Mutations in a nanobody designed against urease subunit gamma

The starting design is a 124-residue nanobody modelled on the gamma subunit of bacterial urease, against a largely helical surface. All structures and effects on binding are computed predictions, not measurements.

Target sequence: MKLNYPESIAYISSELMEAARDGKMTVAEMMDWGTKLLTRDQVMEGVPEMIHDVQIECLFPDGNKLVTVHDPIR

Starting nanobody: QVQLVESGGGLVQAGGSLRLSCAASRRTVIIYQMAWFRQAPGKEREFVAKIRIFSGRTTYGDSVKGRFTISRDNAEYLVYLQMDSLKPEDTAVYYCAAGSSVSGGLTPEAYDYWGQGTQVTVSS

Computed backbone of the complex, before any changes:
Amino acid sequence: MKLNYPESIAYISSELMEAARDGKMTVAEMMDWGTKLLTRDQVMEGVPEMIHDVQIECLFPDGNKLVTVHDPIR
Amino acid sequence: QVQLVESGGGLVQAGGSLRLSCAASRRTVIIYQMAWFRQAPGKEREFVAKIRIFSGRTTYGDSVKGRFTISRDNAEYLVYLQMDSLKPEDTAVYYCAAGSSVSGGLTPEAYDYWGQGTQVTVSS
């Protein structure tokens, strides 16, 4: 089963927020990791090109930080 | 709806290994994560391991880290639990579970669908 546009955004966002709470990655590491969460085969045609940025305020153990993932589906 | 069927349980000596399988069929909703839980008599259902279906990211309960491995077959929604270095305290009914919420979780409430369970007995 393949994800549509809003499902893909929701999934990437949920992974980033969960990983931030774990506190094992920096913002920079999470921005890179965010590009590895979904592949083109896992989403409907056209979805990768529709998603330019996913930007989420994530709660880390030491406070809220902004995480931006550019072109997350490659 | 999702139907989950576990297999692979049985009796094994301490130090031995077993591999559990869970097949998800009749999928009419998106499944974001699949997990194994276990329940020994008189105890609460305990989280064992989970896998995020799309990313493959895994999480393990503290009591099984380093001994158990959860994995999946992307093409068939098959999830496996490889159990090595088994101890008598691993004796339990093992349940496969699937979550249709995009949010992850480690508690039974995060999972909407459950299998019937398969017994694992580890003799000393």

Numbering is sequential along each chain, not by an antibody scheme. In CDR1, I30 and Y32 lie against the target's M1, L3, E7 and Y11. In CDR2, F54 and S55 sit around target Y11, while K50, R52 and R57 form salt bridges with the acidic pair E15 and E18. V102 of CDR3 rests on target A10 and Y11.

Each round mutates the baseline, the best design so far. Mutated positions are always the nanobody's, and the residues they contact are the target's.

Round 1. The mutation is F to W at position 54, where phenylalanine packs on L3, Y11, L38 and Q42. The variant is predicted to come out ahead and becomes the baseline. Tryptophan keeps all four partners, and its larger ring probably covers this mostly hydrophobic patch more fully. Its backbone hydrogen bond to Q42 and those from nanobody S55 to Y11 disappear, while nanobody R52 gains a salt bridge to E18.

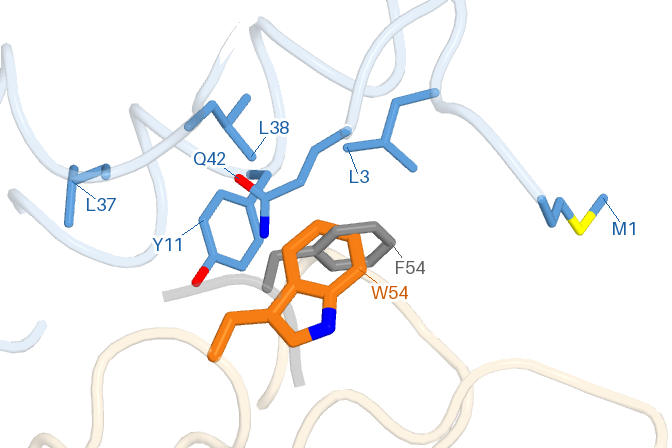
F to W at position 54 near target L3, Y11, L38 and Q42, with the old side chain gray, the new one orange and target residues blue. These views use one predicted model apiece and draw its polar contacts as dashes; the text goes by what most predictions agree on, which may be fewer bonds.

Round 2. The mutations are I to N at position 30, which touches M1, and V to F at 102, which packs on Y11 and hydrogen-bonds to S14 through its backbone. Predicted binding is up, and both are carried forward. N30 adds a hydrogen bond to the M1 backbone, and F102 spreads across L3, E7, A10 and Y11. Either a polar anchor or broader packing could account for the gain.

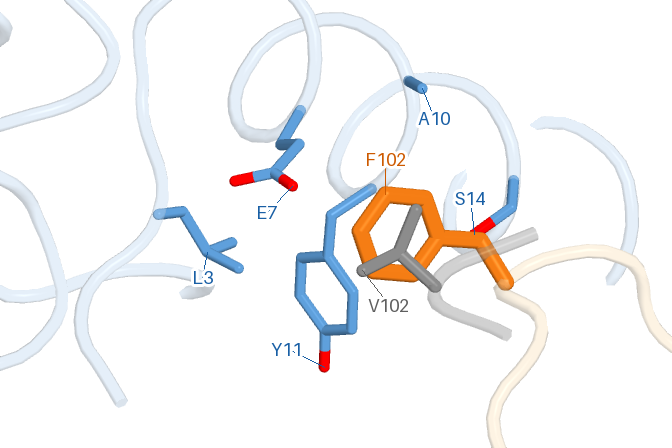
V to F at position 102, with target L3, E7, A10, Y11 and S14.

Round 3. The mutations are T to K at position 28, S to H at 55, R to Y at 57 and S to G at 103. T28 has no lasting contact, S55 hydrogen-bonds to E15, and S103 grazes E18. R57 forms salt bridges with E15, E18 and D22 and packs on E18, A19 and W33. Against the baseline, modelled binding is stronger, and all four are kept. H55 retains the E15 bond and adds packing on Y11, W33 and L37. Y57 hydrogen-bonds to D22 and lies on M25 and W33, while K28 and G103 make little or no contact. Rings with polar groups plausibly suit this mixed acidic and hydrophobic surface, although no mutation is isolated.

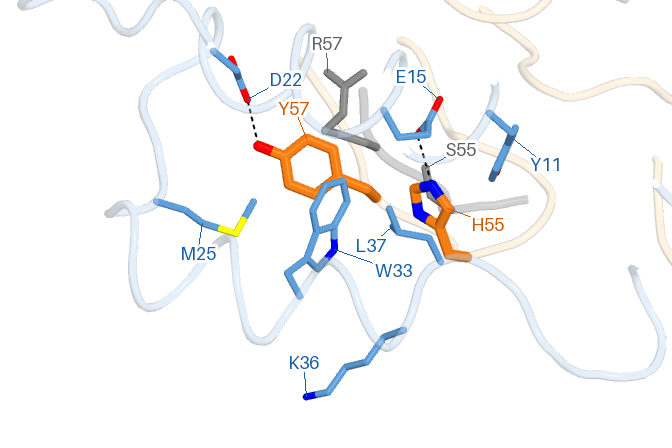
R to Y at position 57 and S to H at 55, with target Y11, E15, D22, M25, W33 and L37.

Round 4. The mutations are N to Q at position 30, Q to R at 33, R to L at 52 and G to A at 104. N30 bonds to M1, R52 pairs with E15 and E18, and Q33 and G104 brush E18. The variant is expected to fall far behind the baseline. It has no reliable placement, so its contacts are unknown. Removing a positive charge beside two glutamates is one likely cost.

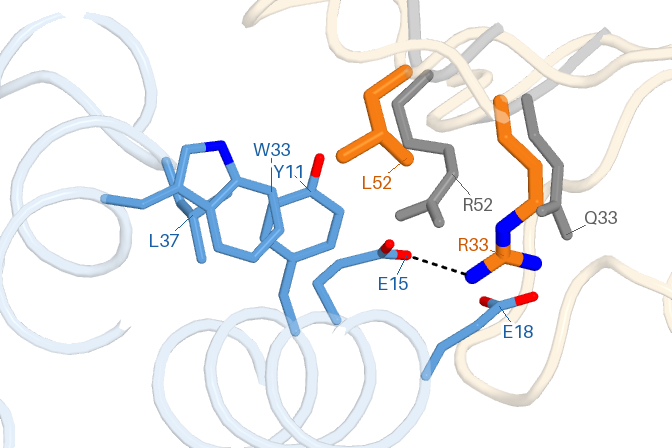
R to L at position 52 and Q to R at 33, with target E15, E18 and W33.

Round 5. The mutations are N to L at position 30, the partner of M1, and F to Y at 102, which covers L3, E7, A10 and Y11. Predicted binding is sharply down, and the binding geometry is uncertain. Leucine's side chain cannot hydrogen-bond, and tyrosine brings a hydroxyl to a largely nonpolar contact. This round cannot separate the two.

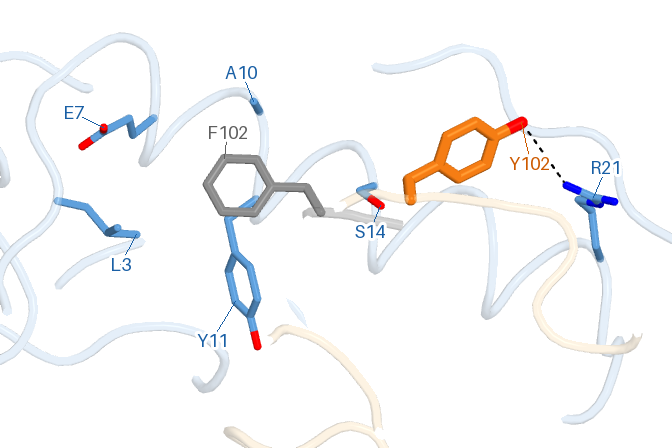
F to Y at position 102, with target L3, E7, A10 and Y11.

Round 6. The mutations are Y to F at position 32, Y to Q at 57, T to R at 58 and G to V at 103. Y32 packs on Y11, and Y57 engages D22, M25 and W33. T58 grazes D22, and G103 grazes S14 and E18. Relative to the baseline, computed binding is much weaker. F32 and V103 hold no stable contact, Q57 keeps only W33, and R58 still merely brushes D22. Nanobody N30 loses its M1 bond and W54 leaves L3 and Q42, losses that new hydrogen bonds elsewhere apparently cannot offset.

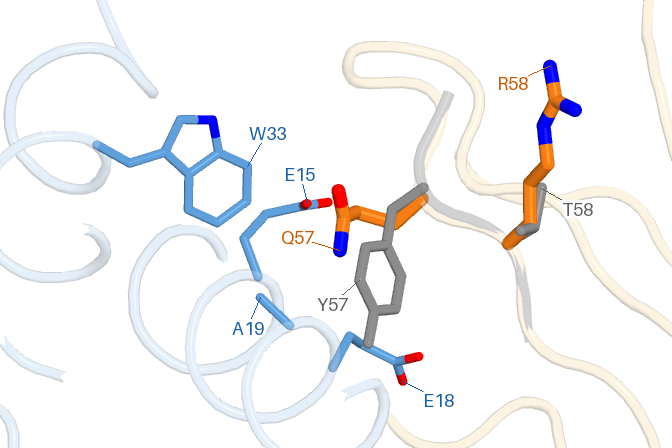
Y to Q at position 57 and T to R at 58, with target E15, E18, A19 and W33 and the old binder laid onto the new pose.

Round 7. The mutation is N to L at position 30, where asparagine packs on M1 and bonds to its backbone. The prediction places the variant well behind the baseline. L30 has no persistent contact, and nanobody F102 loses L3 and E7, suggesting that N30 helps seat the neighbouring ring. This mutation could explain round 5 by itself, leaving tyrosine at 102 unresolved.

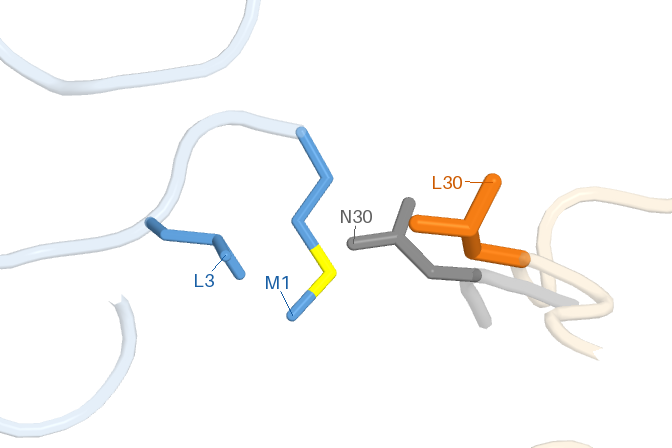
N to L at position 30, with target M1 and L3.

Round 8. The mutations are Y to V at position 32, W to N at 54, H to Q at 55 and L to I at 106. The three rings all pack on Y11, while L106 skims E18. Modelled binding drops steeply, and no dependable pose emerges. Stripping so much aromatic surface from around Y11 is a probable cause.

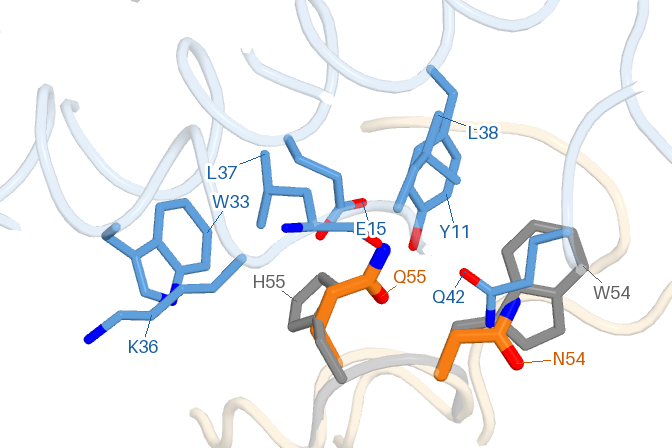
H to Q at position 55 and W to N at 54, overlaid on the baseline pose with target Y11, E15, L37, L38 and Q42.

Round 9. The mutations are W to L at position 54, which covers L3, Y11, L38 and Q42, and G to H at 103, lightly touching S14 and E18. Compared with the baseline, predicted binding is far weaker. L54 packs only on M1 and Y11, with a backbone bond to Q42, and H103 just reaches S14. Nanobody Y32 moves from Y11 to M1, and N30 loses its bond. Leucine may be too small for the patch, though histidine could contribute.

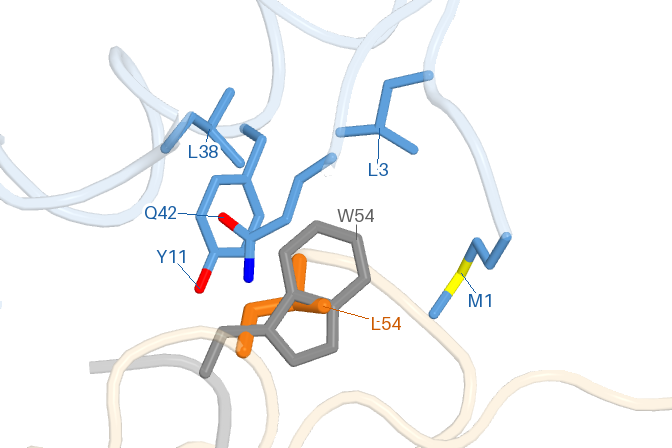
W to L at position 54, with target M1, L3, Y11, L38 and Q42.

Round 10. The mutations are T to L at position 59, F to W at 102, G to R at 104 and L to I at 106. F102 spans L3, E7, A10 and Y11, whereas T59 grazes D22 and the other two graze E18. The variant is computed to trail the baseline by a wide margin. W102 keeps only Y11, L59 packs on D22, and I106 loses contact. R104 forms salt bridges with E18 and D22 but sits near the like-charged target R21. Nanobody K50 and R52 both lose E18, so the new arginine seems to displace existing pairs.

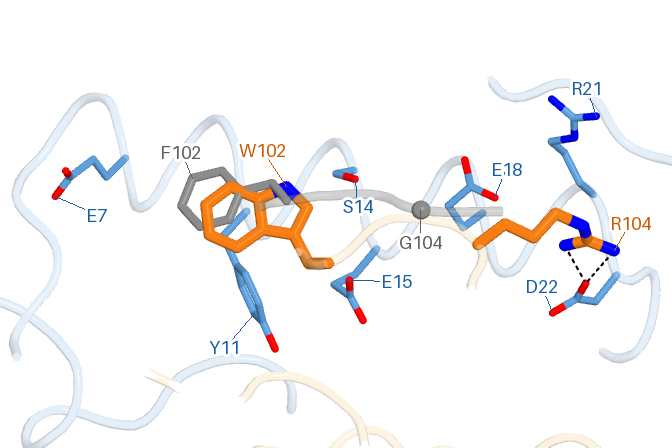
F to W at position 102 and G to R at 104, with target Y11, E18, R21 and D22.

Round 11. The mutations are R to L at position 52, the partner of E15 and E18, and L to M at 106, at the fringe near E18. Expected binding is heavily reduced, with no trustworthy pose. Because L106 contributes little contact, the missing arginine is the likelier cause, as suspected in round 4.

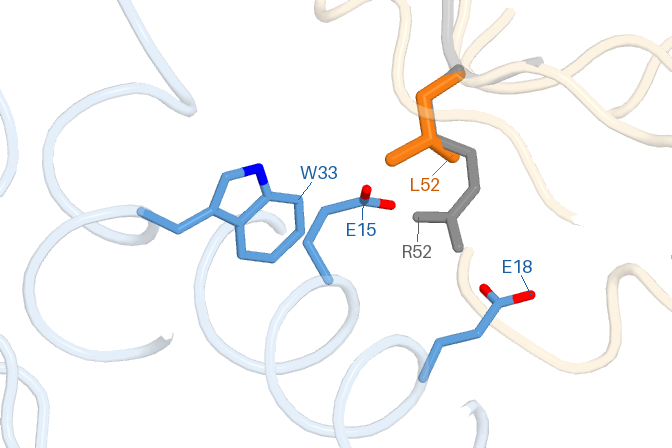
R to L at position 52, overlaid on the baseline pose with target E15, E18 and W33.

Round 12. The mutations are R to T at position 52, Y to N at 57, F to Y at 102 and L to I at 106. The old residues meet the acidic pair, the D22 region, the A10 region and, lightly, E18, respectively. Against the baseline, modelled binding is much weaker, and placement is uncertain. Three main contacts change together, so none can be singled out.

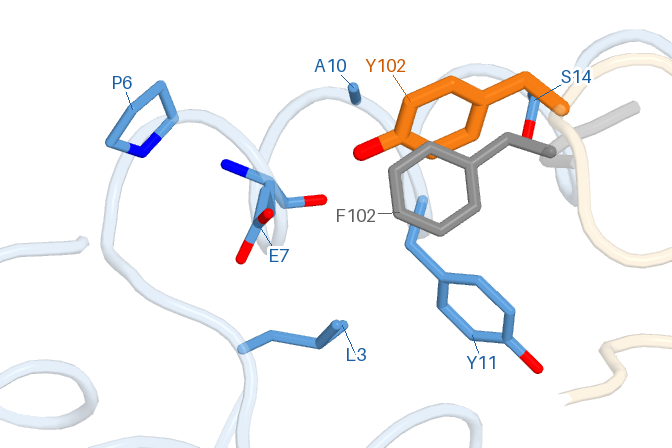
F to Y at position 102, overlaid on the baseline pose with target L3, E7, A10 and Y11.

Round 13. The mutation is Y to F at position 57, where tyrosine bonds to D22 and packs on M25 and W33. The variant is predicted to finish far behind the baseline and cannot be placed reliably. Only a hydroxyl is removed, which suggests that the bond to D22 is important. The earlier arginine also reached that aspartate.

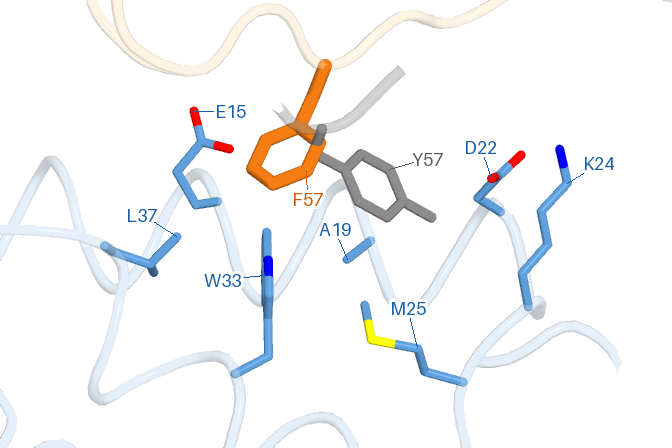
Y to F at position 57, with target D22, M25 and W33.

Round 14. The mutations are Y to P at position 57, G to K at 104, G to R at 105 and L to I at 106. Y57 holds D22, M25 and W33, the G105 backbone bonds to E18, and its two neighbours brush E18. Computed binding falls sharply, without a settled pose. Proline cannot supply the D22 bond, and replacing both glycines may strain CDR3.

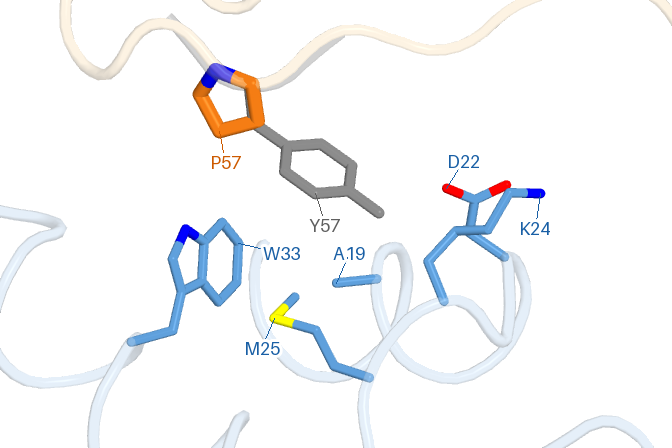
Y to P at position 57, overlaid on the baseline pose with target D22, M25 and W33.

Round 15. The mutations are T to R at position 58, F to R at 102, G to R at 104 and G to K at 105. T58 grazes D22, F102 covers the A10 region, and both glycines meet E18. Relative to the baseline, predicted binding is far weaker, and the orientation is unresolved. Added positive charge apparently cannot make up for the lost ring and loop flexibility.

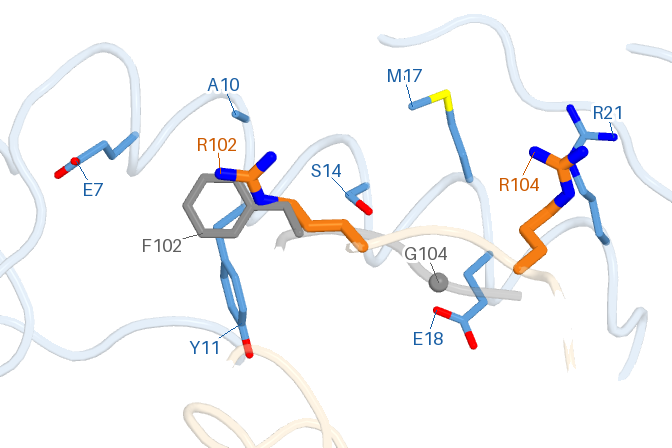
F to R at position 102 and G to R at 104, with target E7, Y11, E18 and R21.

Round 16. The mutations are Y to L at position 32, W to Y at 54, H to A at 55 and F to N at 102. All four old residues pack on Y11. The variant is expected to rank well below the baseline, and its pose is unreliable. Every side chain shrinks, probably leaving Y11 poorly enclosed.

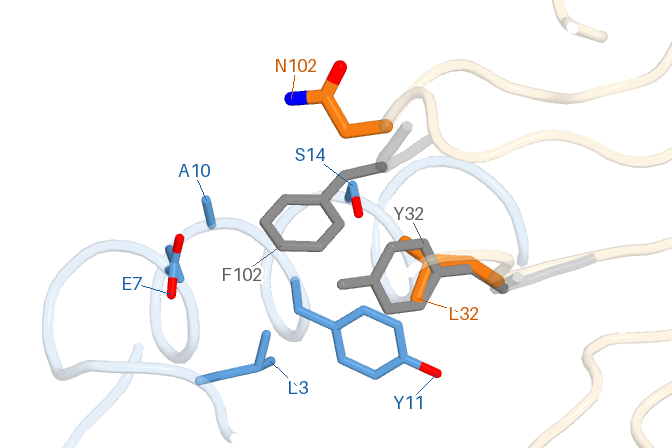
F to N at position 102 and Y to L at 32, overlaid on the baseline pose with target L3, A10 and Y11.

Round 17. The mutations are Y to H at position 32, R to K at 52, W to F at 54 and G to R at 103. Y32 and W54 contact Y11, R52 bridges E15 and E18, and G103 skims S14 and E18. Modelled binding is greatly reduced, with no convincing placement. Lysine may span two glutamates less well than arginine, and position 54 reverses the gain of round 1, but individual effects are unknown.

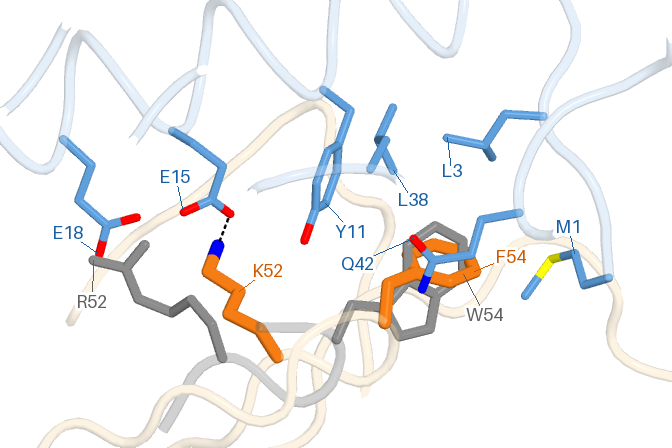
W to F at position 54 and R to K at 52, with target Y11, E15, E18 and L38.

Round 18. The mutations are H to I at position 55, Y to L at 57, F to I at 102 and G to Y at 103. H55 bonds to E15, Y57 bonds to D22, F102 covers the A10 region, and G103 grazes S14 and E18. Compared with the baseline, predicted binding is much weaker, and no clear pose results. The aliphatic replacements likely forfeit both hydrogen bonds and the flat packing of three rings.

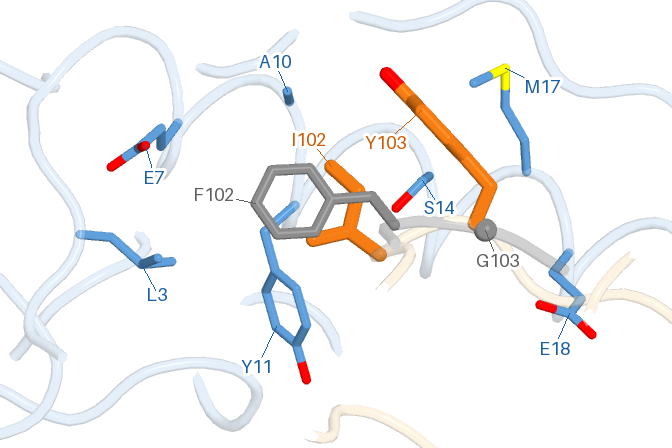
F to I at position 102 and G to Y at 103, overlaid on the baseline pose with target A10, Y11, S14 and E18.

The best design overall comes from round 3 and carries K28, N30, W54, H55, Y57, F102 and G103. Its interface is modelled with confidence, and it is predicted to bind far better than the start.

Final nanobody: QVQLVESGGGLVQAGGSLRLSCAASRRKVNIYQMAWFRQAPGKEREFVAKIRIWHGYTTYGDSVKGRFTISRDNAEYLVYLQMDSLKPEDTAVYYCAAGSSFGGGLTPEAYDYWGQGTQVTVSS

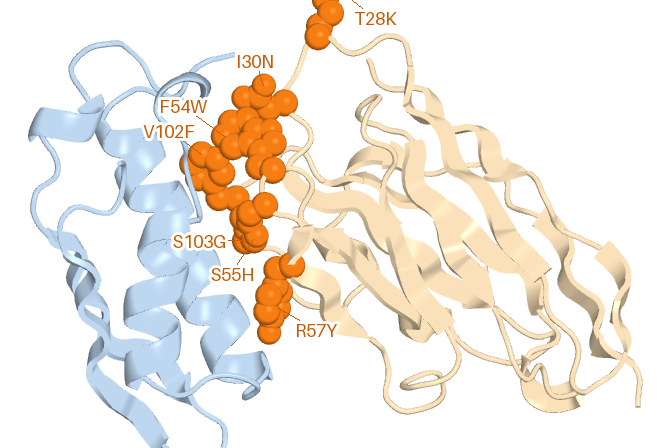
The final complex, with the target pale blue, the nanobody pale orange and side chains that differ from the start as orange spheres.

The predictions favor enclosing target Y11 with rings at nanobody positions 32, 54, 55 and 102. Tryptophan at 54 also covers L3, L38 and Q42, histidine at 55 bonds to E15, and phenylalanine at 102 reaches L3, E7 and A10. The target's acidic residues are best met by nanobody K50 and the G105 backbone at E18, R52 at E15 and E18, and Y57 at D22. Asparagine at 30 anchors the target's N-terminus.

Single mutations give the firmest evidence, favoring tryptophan over phenylalanine at 54, asparagine over leucine at 30, and tyrosine over phenylalanine at 57. Less directly, the predictions argue against removing R52, shrinking the rings around target Y11, or replacing the CDR3 glycines at 103 to 105 with bulky or positively charged residues.